The target was bis(5'-nucleosyl)-tetraphosphatase (symmetrical) from an Oscillospiraceae bacterium.

Target sequence: MCKEITVAALDTLRALVGEKMSEYRFAHTRGVEQAVGELCALYLPEAAPQLRAAALLHDITKEWPREQAAAYIEAHGIALRPDEAASPKIWHGITAPLVIADEFSAFATPTVLSAVRWHTTGRSGMTLTEALLYLADYMEPTRTFADCVALRQAFFEAEPEKMDMAARLRHLWRVLLLSFDDTLAALAAEGAPVCADTLAAREYAAKMISRKEAEV

Starting nanobody, numbered sequentially along the chain: QVQLQESGGGLVQAGGSLRLSCAASGSIISGNSLGWYRQAPGKEREFVAGITRRDITNYADSVKGRFTISRDNAKNTVYLQMNSLKPEDTAVYYCAVEPSYHPYSEDDDPEKSAYWGQGTQVTVSS

Computed backbone of the complex, before any changes:
């Protein structure tokens, strides 16, 4: 049976997810759901049900102890690259899609799984739905980090709703490039390892700004 | 050990100006976001102004157009220029160094992870 993600399904999912995380994490999760709704209205309205589901599920394994996440990754036969192993805070992008497939299979569409998989690091060739979840996670309204507030202002004060789609997509990639540059600088300042996927995502965003209506 | 030292507070008449400075020990200014907060007697501490690593600024609505945050990475110092001061600006002003956001972070609340200065009193008389 081909299953659409309905409002009722999202309501049920939201209640289930709320029971699986702290109140603080759930407030953020709800903020991401709101943010993807706004972004989908601007870029891809038909993806809103899937991206709301992805938003609700993106951090489902975020609060796992490191040892639990490592064991789960090993049990699924996944070999981490050295740069991935050095950055345990990205592991929930690996573990969450596996949990979604195992325990939330009604929502385990390719779009949901890929958006969740790449929401922390980005990747080279990231799709529009992957880009929208990444951005929503960064700038959702409950985040009070100055960088998040600044990125949200940069995105909305340009009035993307008044742009044609080609300009609006270029604006999206410009804001994503800012986010990747800020991320790389923040990781460098704290002496933290950088996942190769984030470096590649940054390069991809720069390329997309230079290209007209790149592959979406 | 990070230490923050605010200076430049004082008494000023309404309509006047003050410039607050916050000097940091160590080299933490260039890699982090910086903020000014204030706390009036009997009130919760509130955000005033922030500046990102890329010098992107944001302000509380109550101070927009009157206050300017800036920094000097070479001097490891952040500033708050306060113009057109009003009696309701009376508060203790705190400098904060907040962790910069990145998606790999554990921290979801920058205020809880911030390093705070001791505060400097600003009093605006009518």
């Amino acid at each position: 049976m081909c299953k659409e993600i309905t409002v009722a399904a999202l309501d049920t999912l939201r209640a289930l997810v709320g029971e699986k995380m702290s109140e603080y994490r759930f407030a953020h999760t709800r903020g991401v759901e709101q943010a993807v709704g706004e972004l989908c209205a601007l870029y891809l309205p038909e993806a809103a049900p899937q991206l709301r589901a992805a938003a609700l599920l993106h951090d489902i394994t975020k609060e796992w102890p490191r040892e639990q996440a490592a064991a789960y990754i090993e049990a699924h036969g996944i070999a981490l690259r050295p740069d991935e192993a050095a950055s345990p805070k990205i592991w929930h992008g690996i573990t969450a899609p596996l949990v979604i497939a195992d325990e939330f299979s009604a929502f385990a569409t390719p779009t949901v799984l890929s958006a969740v998989r790449w929401h922390t690091t980005g990747r080279s060739g990231m799709t529009l739905t992957e880009a929208l979840l990444y951005l929503a996670d960064y700038m959702e309204p409950t985040r009070t980090f100055a960088d998040c507030v600044a990125l949200r202002q940069a995105f909305f004060e340009a009035e993307p709703e008044k742009m044609d789609m080609a300009a609006r997509l270029r604006h999206l990639w410009r804001v994503l490039l800012l986010s990747f540059d800020d991320t790389l600088a923040a990781l460098a300042a704290e002496g933290a390892p950088v996942c190769a996927d984030t470096l590649a995502a940054r390069e991809y965003a720069a390329k997309m700004i230079s290209r007209k209506e790149a592959e979406v | 050990q990070v230490q923050l030292q605010e200076s430049g507070g004082g008494l000023v008449q309404a309509g006047g100006s003050l410039r607050l400075s916050c000097a940091a020990s160590g080299s933490i200014i260039s890699g982090n976001s910086l903020g000014w907060y204030r706390q009036a007697p009997g009130k919760e501490r509130e955000f005033v102004a922030g500046i990102t690593r890329r010098d992107i600024t944001n302000y509380a609505d109550s101070v927009k157009g009157r206050f300017t945050i800036s920094r000097d990475n070479a001097k490891n110092t952040v500033y708050l220029q306060m113009n057109s001061l009003k009696p309701e600006d009376t508060a203790v002003y705190y400098c904060a160094v907040e962790p910069s956001y990145h998606p790999y972070s554990e921290d979801d609340d920058p205020e809880k992870s911030a390093y705070w200065g001791q505060g400097t009193q600003v009093t605006v008389s009518s």

All structures and binding outcomes here were computed, not measured.

## Step 1: Y101W/Y104R

The main finding for Y101W/Y104R was that it weakened the predicted interaction. In the binder's CDR3 loop, W101 retained the tyrosine's packing against target Y138, R143, F145 and C148, but lacked the hydroxyl to hydrogen-bond with R143. R104 still reached target I90 and L187 but lost the other contacts of Y104, including hydrogen bonds to T198 and the C195 backbone. The starting design remained the incumbent.

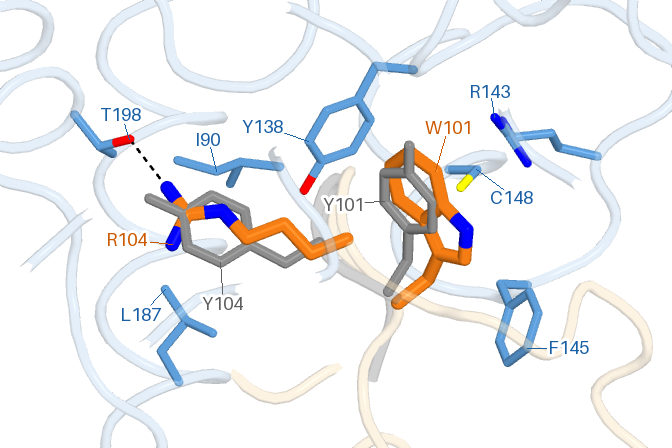
Y101W/Y104R near target I90, Y138, R143 and L187, with old side chains in gray, new ones in orange and target residues in blue. Dashes in these pictures mark polar contacts in a single prediction; the text follows the consensus of the predictions, so the two can differ.

## Step 2: Y104R

The binder bearing Y104R alone was predicted to underperform the incumbent by a wide margin and was discarded. Y104 had sat among target I90, T120, T121, L187 and C195, whereas arginine met only K89 and I90 and made neither hydrogen bond. A flexible, charged side chain probably suited this largely uncharged pocket poorly. The contacts did not establish why the loss was milder alongside Y101W.

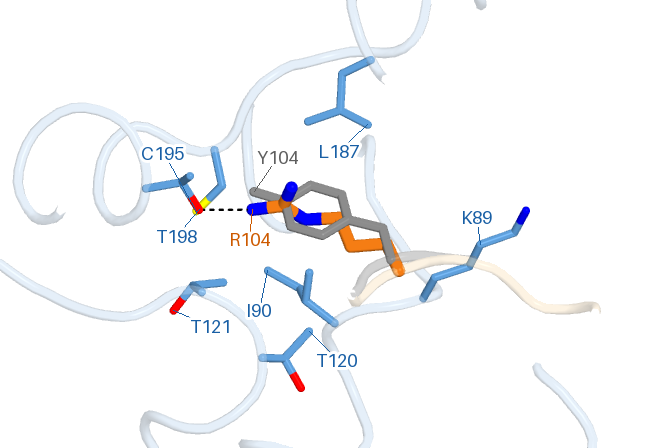
Y104R with target K89, I90, T120, T121, L187, C195 and T198.

## Step 3: P110L

With P110L present, the binder's modelled hold loosened, and the mutation was not retained. The CDR3 proline had rested against target T144 and F145, while leucine reached only F145. The lost contact or a less constrained loop may have mattered in this sequence background.

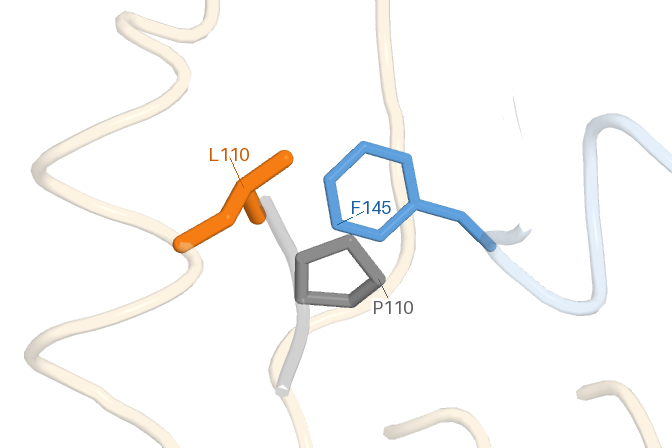
P110L beside target F145, with the old binder laid onto the new pose.

## Step 4: S33W/E106I/D108I

Adding S33W/E106I/D108I made predicted binding weaker, so the incumbent stood. In CDR1, W33 exchanged the serine's hydrogen bond to target D147 for contact with A146. In CDR3, I106 forfeited the salt bridge to target K89, while I108 gained packing and a backbone hydrogen bond with target Y24. The polar losses plausibly outweighed the gains, although no mutation was isolated.

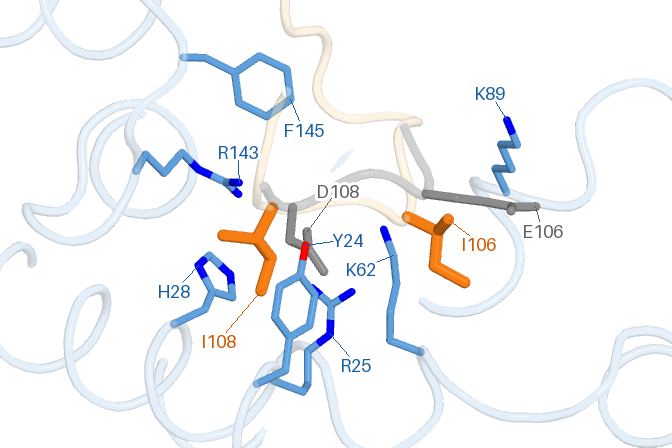
E106I and D108I near target Y24, R25, K89 and F145.

## Step 5: E98Q

E98Q left the predicted interaction essentially unchanged and was not adopted. The glutamate, near the start of CDR3, had no consistent contact with the target, and the neutral glutamine only grazed target A146.

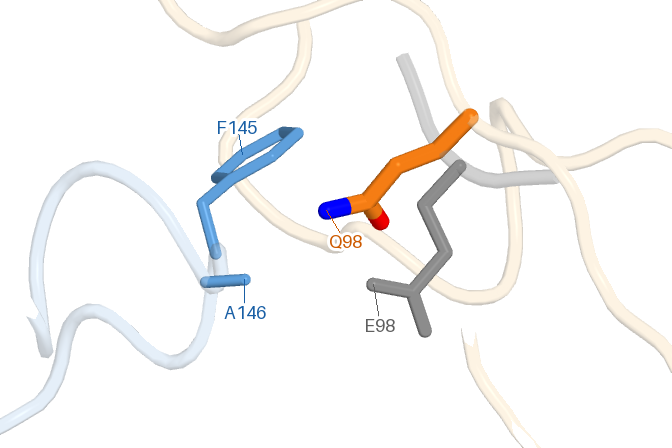
E98Q beside target F145 and A146.

## Step 6: N58V/E98Q/S105I

The binder bearing N58V/E98Q/S105I outperformed the incumbent in the predictions and replaced it. In CDR2, N58 had touched only target V149, whereas valine covered the nonpolar patch of A146, V149 and A150. Q98 now met target F145 and hydrogen-bonded to the A146 backbone. In CDR3, I105 also met F145, giving up a backbone hydrogen bond to target K62.

The binder's framework joined in, with Y37 bonding to the target T144 backbone and F47 lying against T144 and V149. Binder R53 lost its salt bridge to target D182. Broader nonpolar burial was a likely source of the gain, which could not be assigned to any one mutation.

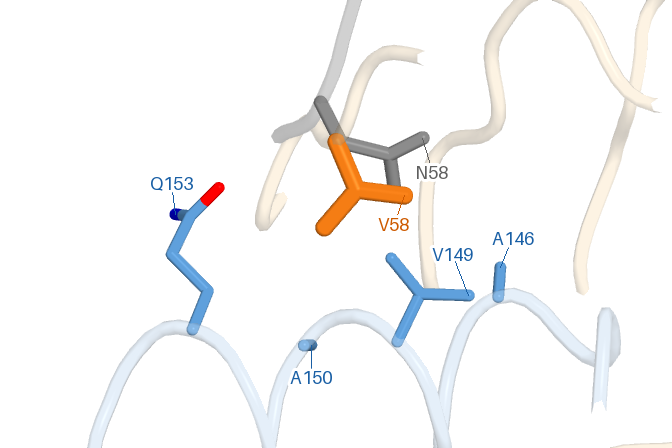
N58V with target A146, V149, A150 and Q153.

## Step 7: S33Y

With S33Y present, the predicted hold loosened sharply, and the variant was rejected. Tyrosine leaned on target A146 but lost the serine's hydrogen bond to D147, and binder T52 also parted from D147. Contacts regained by binder R53 and E106 did not compensate, suggesting that the site called for a small hydrogen-bonding side chain.

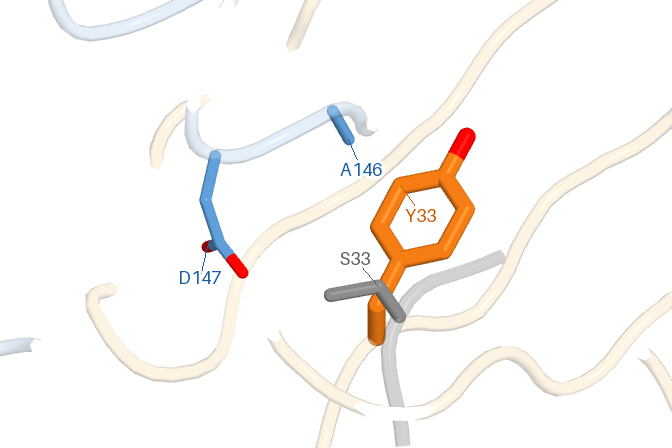
S33Y beside target A146 and D147.

## Step 8: A114S

Adding A114S made computed binding tighter, and the mutation was carried forward. Neither alanine nor serine at this position, near the end of CDR3, engaged the target consistently, so the contacts did not explain the gain.

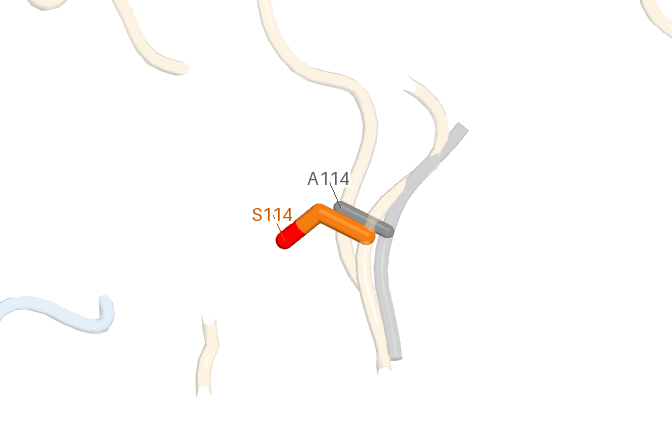
A114S, with no target residue close enough to be drawn.

## Step 9: D109N

D109N had no clear effect on the modelled interaction, and the incumbent was kept. Aspartate and the similarly sized asparagine both lay against target Y24, suggesting that this CDR3 contact did not depend on charge.

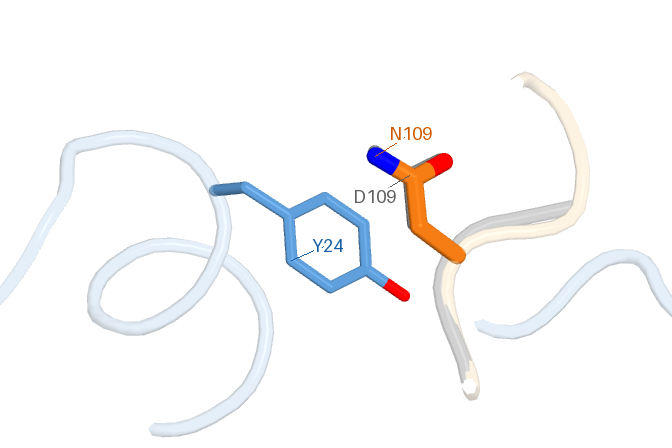
D109N beside target Y24.

## Step 10: G50S/Y104R

The binder bearing G50S/Y104R fell far below the incumbent in the predictions and was dropped. It could not be placed reliably on the target, so its contacts were unknown. Beforehand, G50 in CDR2 had only brushed target A146, while Y104 had been held among S87, I90, T121, L187 and C195. Losing the tyrosine was a plausible cause given step 2, although G50S may have contributed.

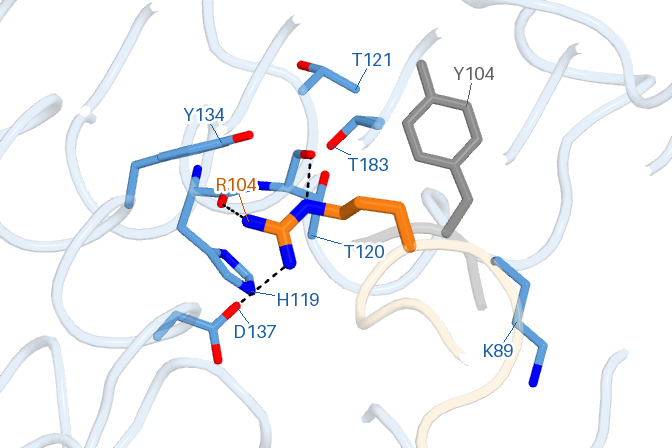
Y104R with target K89, T120, T121, Y134 and T183.

## Step 11: D109N/P110L

With D109N/P110L present, the predicted hold tightened, and this variant became the incumbent. N109 stayed against target Y24, and L110 reached both T144 and F145, where the incumbent's proline had met only F145. Binder P99 gained contact with target F145, binder D108 added a hydrogen bond to target Y24, and the backbone of binder Y59 bonded to target Q153.

D109N alone had been neutral, and P110L had been unfavorable in the starting design, where it lost T144. The value of leucine therefore appeared to depend on context, supplied by N109, the earlier mutations or both.

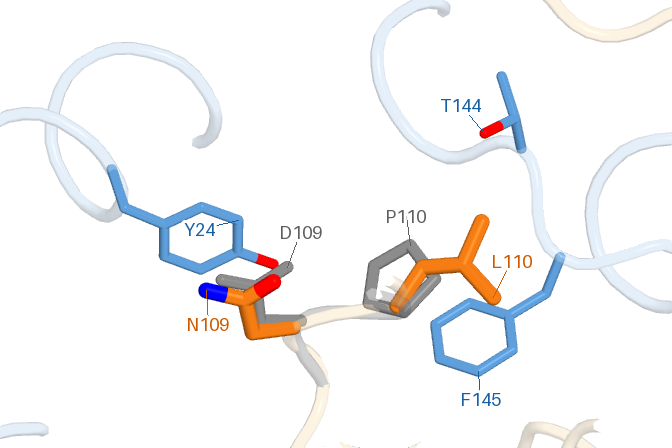
D109N/P110L with target Y24, T144 and F145.

## Step 12: S33E/L34A/D108S

Adding S33E/L34A/D108S made predicted binding much weaker, and none of these mutations was kept. E33 hydrogen-bonded to the target backbone at A146 and D147 but brought a negative charge close to the D147 carboxylate. Its CDR1 neighbor A34 lost a marginal contact with target A146. S108 formed hydrogen bonds with target Y24 and R143 but could not replace the aspartate's salt bridges to R25 and R143. Poorer charge matching at both sites was a likely explanation.

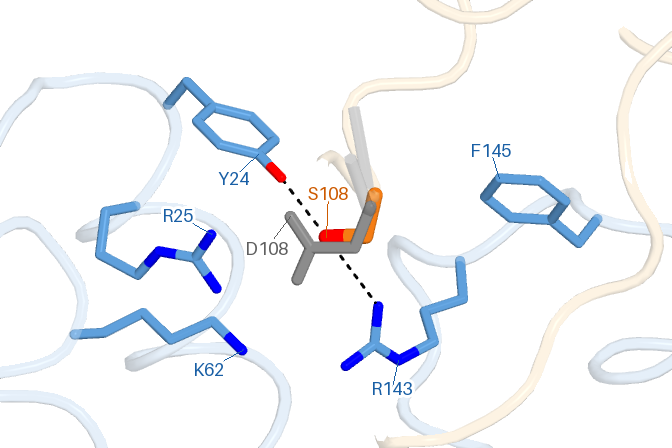
D108S with target Y24, R25, K62, R143 and F145.

## Step 13: G50I/Y59F

The key result for G50I/Y59F was a greatly weakened predicted interaction, which left the incumbent in place. In CDR2, I50 added contact with target A146 and V149, while F59 lost the hydrogen bond to Q153. That bond had come from the binder's backbone, so removing the tyrosine hydroxyl did not directly explain its loss. The bulk of isoleucine may have shifted the loop, but the mutations were not tested separately.

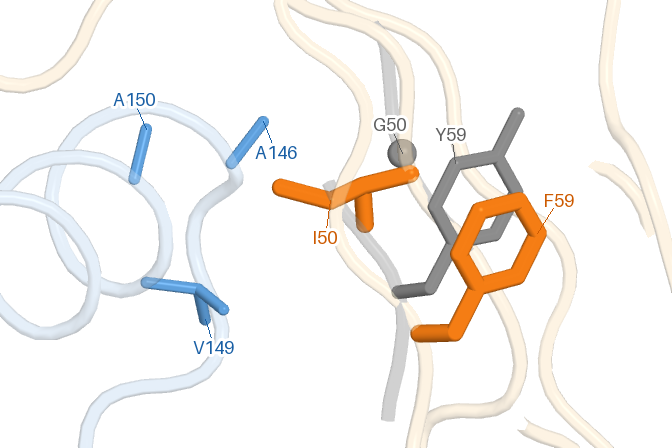
G50I/Y59F near target A146, V149 and A150.

## Step 14: V58A

The binder bearing V58A was predicted to perform like the incumbent and did not displace it. Alanine kept contact with target V149 and A150 but no longer reached Q153, and binder D108 lost a hydrogen bond to target Y24. A smaller nonpolar side chain apparently sufficed on this patch.

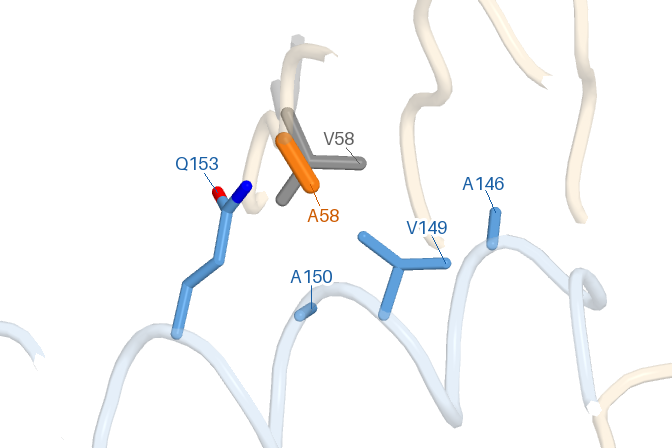
V58A with target A146, V149, A150 and Q153.

## Step 15: S33L/E106R/L110S

With S33L/E106R/L110S present, the computed hold loosened greatly, and the variant was set aside. No dependable binding pose emerged, so only the former contacts could be interpreted. Leucine could not supply the serine's hydrogen bond to target D147. Arginine put a positive charge at a position whose backbone had bonded to target K89, and S110 offered less nonpolar surface to T144 and F145. Any of these changes could have contributed.

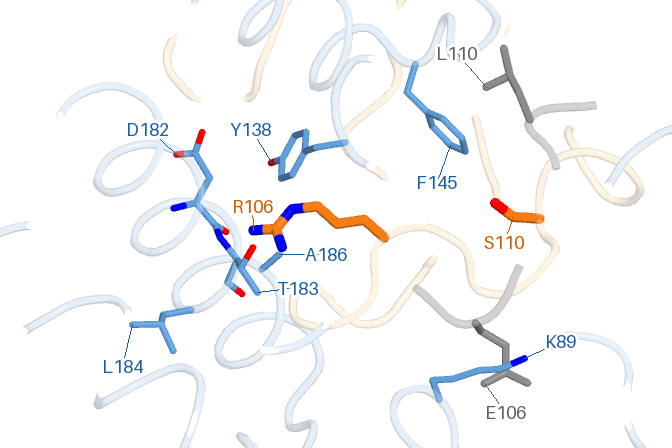
E106R and L110S with target K89, Y138 and F145, the variant laid onto the earlier design's pose.

## Step 16: Y101R/H102V/L110T

Adding Y101R/H102V/L110T made modelled binding far weaker, and the incumbent was retained. R101 still touched target Y138 and D147 but lost R143, F145, C148 and the tyrosine's hydrogen bonds. H102 had lain along target T183, A186, L187 and E190, hydrogen-bonding to the last, whereas valine only skimmed Y138 and T183. T110 kept target F145 and bonded to T144. Binder P103 also lost target Y134 and T183, suggesting that the center of CDR3 had become less well seated.

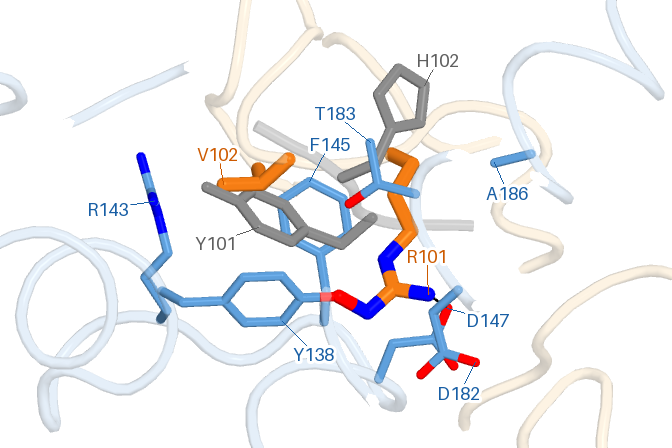
Y101R and H102V near target Y138, R143, F145, D147, T183 and A186.

## Final design and target preferences

The best design came from step 11 and carried N58V/E98Q/S105I/D109N/P110L/A114S. It was predicted to bind far better than the starting nanobody, with a confidently modelled interface.

Final sequence: QVQLQESGGGLVQAGGSLRLSCAASGSIISGNSLGWYRQAPGKEREFVAGITRRDITVYADSVKGRFTISRDNAKNTVYLQMNSLKPEDTAVYYCAVQPSYHPYIEDDNLEKSSYWGQGTQVTVSS

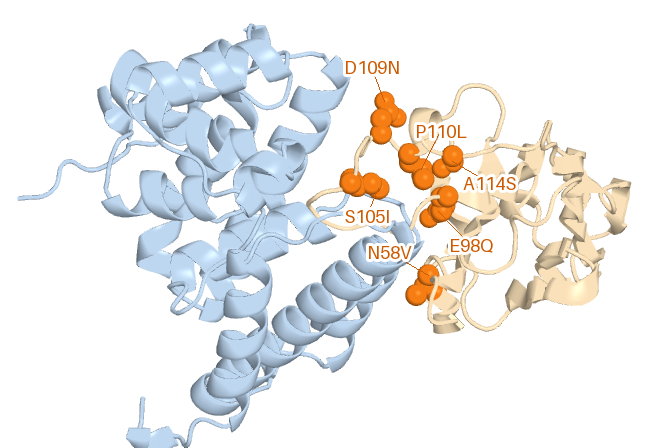
The final complex, with the target in pale blue, the binder in pale orange and side chains that differ from the start as orange spheres.

The predictions favored a CDR3 core of rings that could both pack and hydrogen-bond: binder Y101 against target Y138 and R143, H102 against E190, and Y104 among I90, L187 and C195. Only Y104 among these was tested alone. They also favored a small polar residue, serine, at binder position 33 facing target D147, and were consistent with keeping an acidic residue at 108 near target R25 and R143.

Predicted gains mostly accompanied wider coverage of the target from T144 to A150. This involved a small nonpolar residue at binder position 58, glutamine at 98, isoleucine at 105 and, in a suitable background, leucine at 110, all adopted in combinations. Serine at 114 helped without evident contact. The predictions disfavored arginine at 104 and tyrosine at 33, along with combinations that put other bulky or acidic residues at 33, enlarged G50, or replaced Y101 or H102.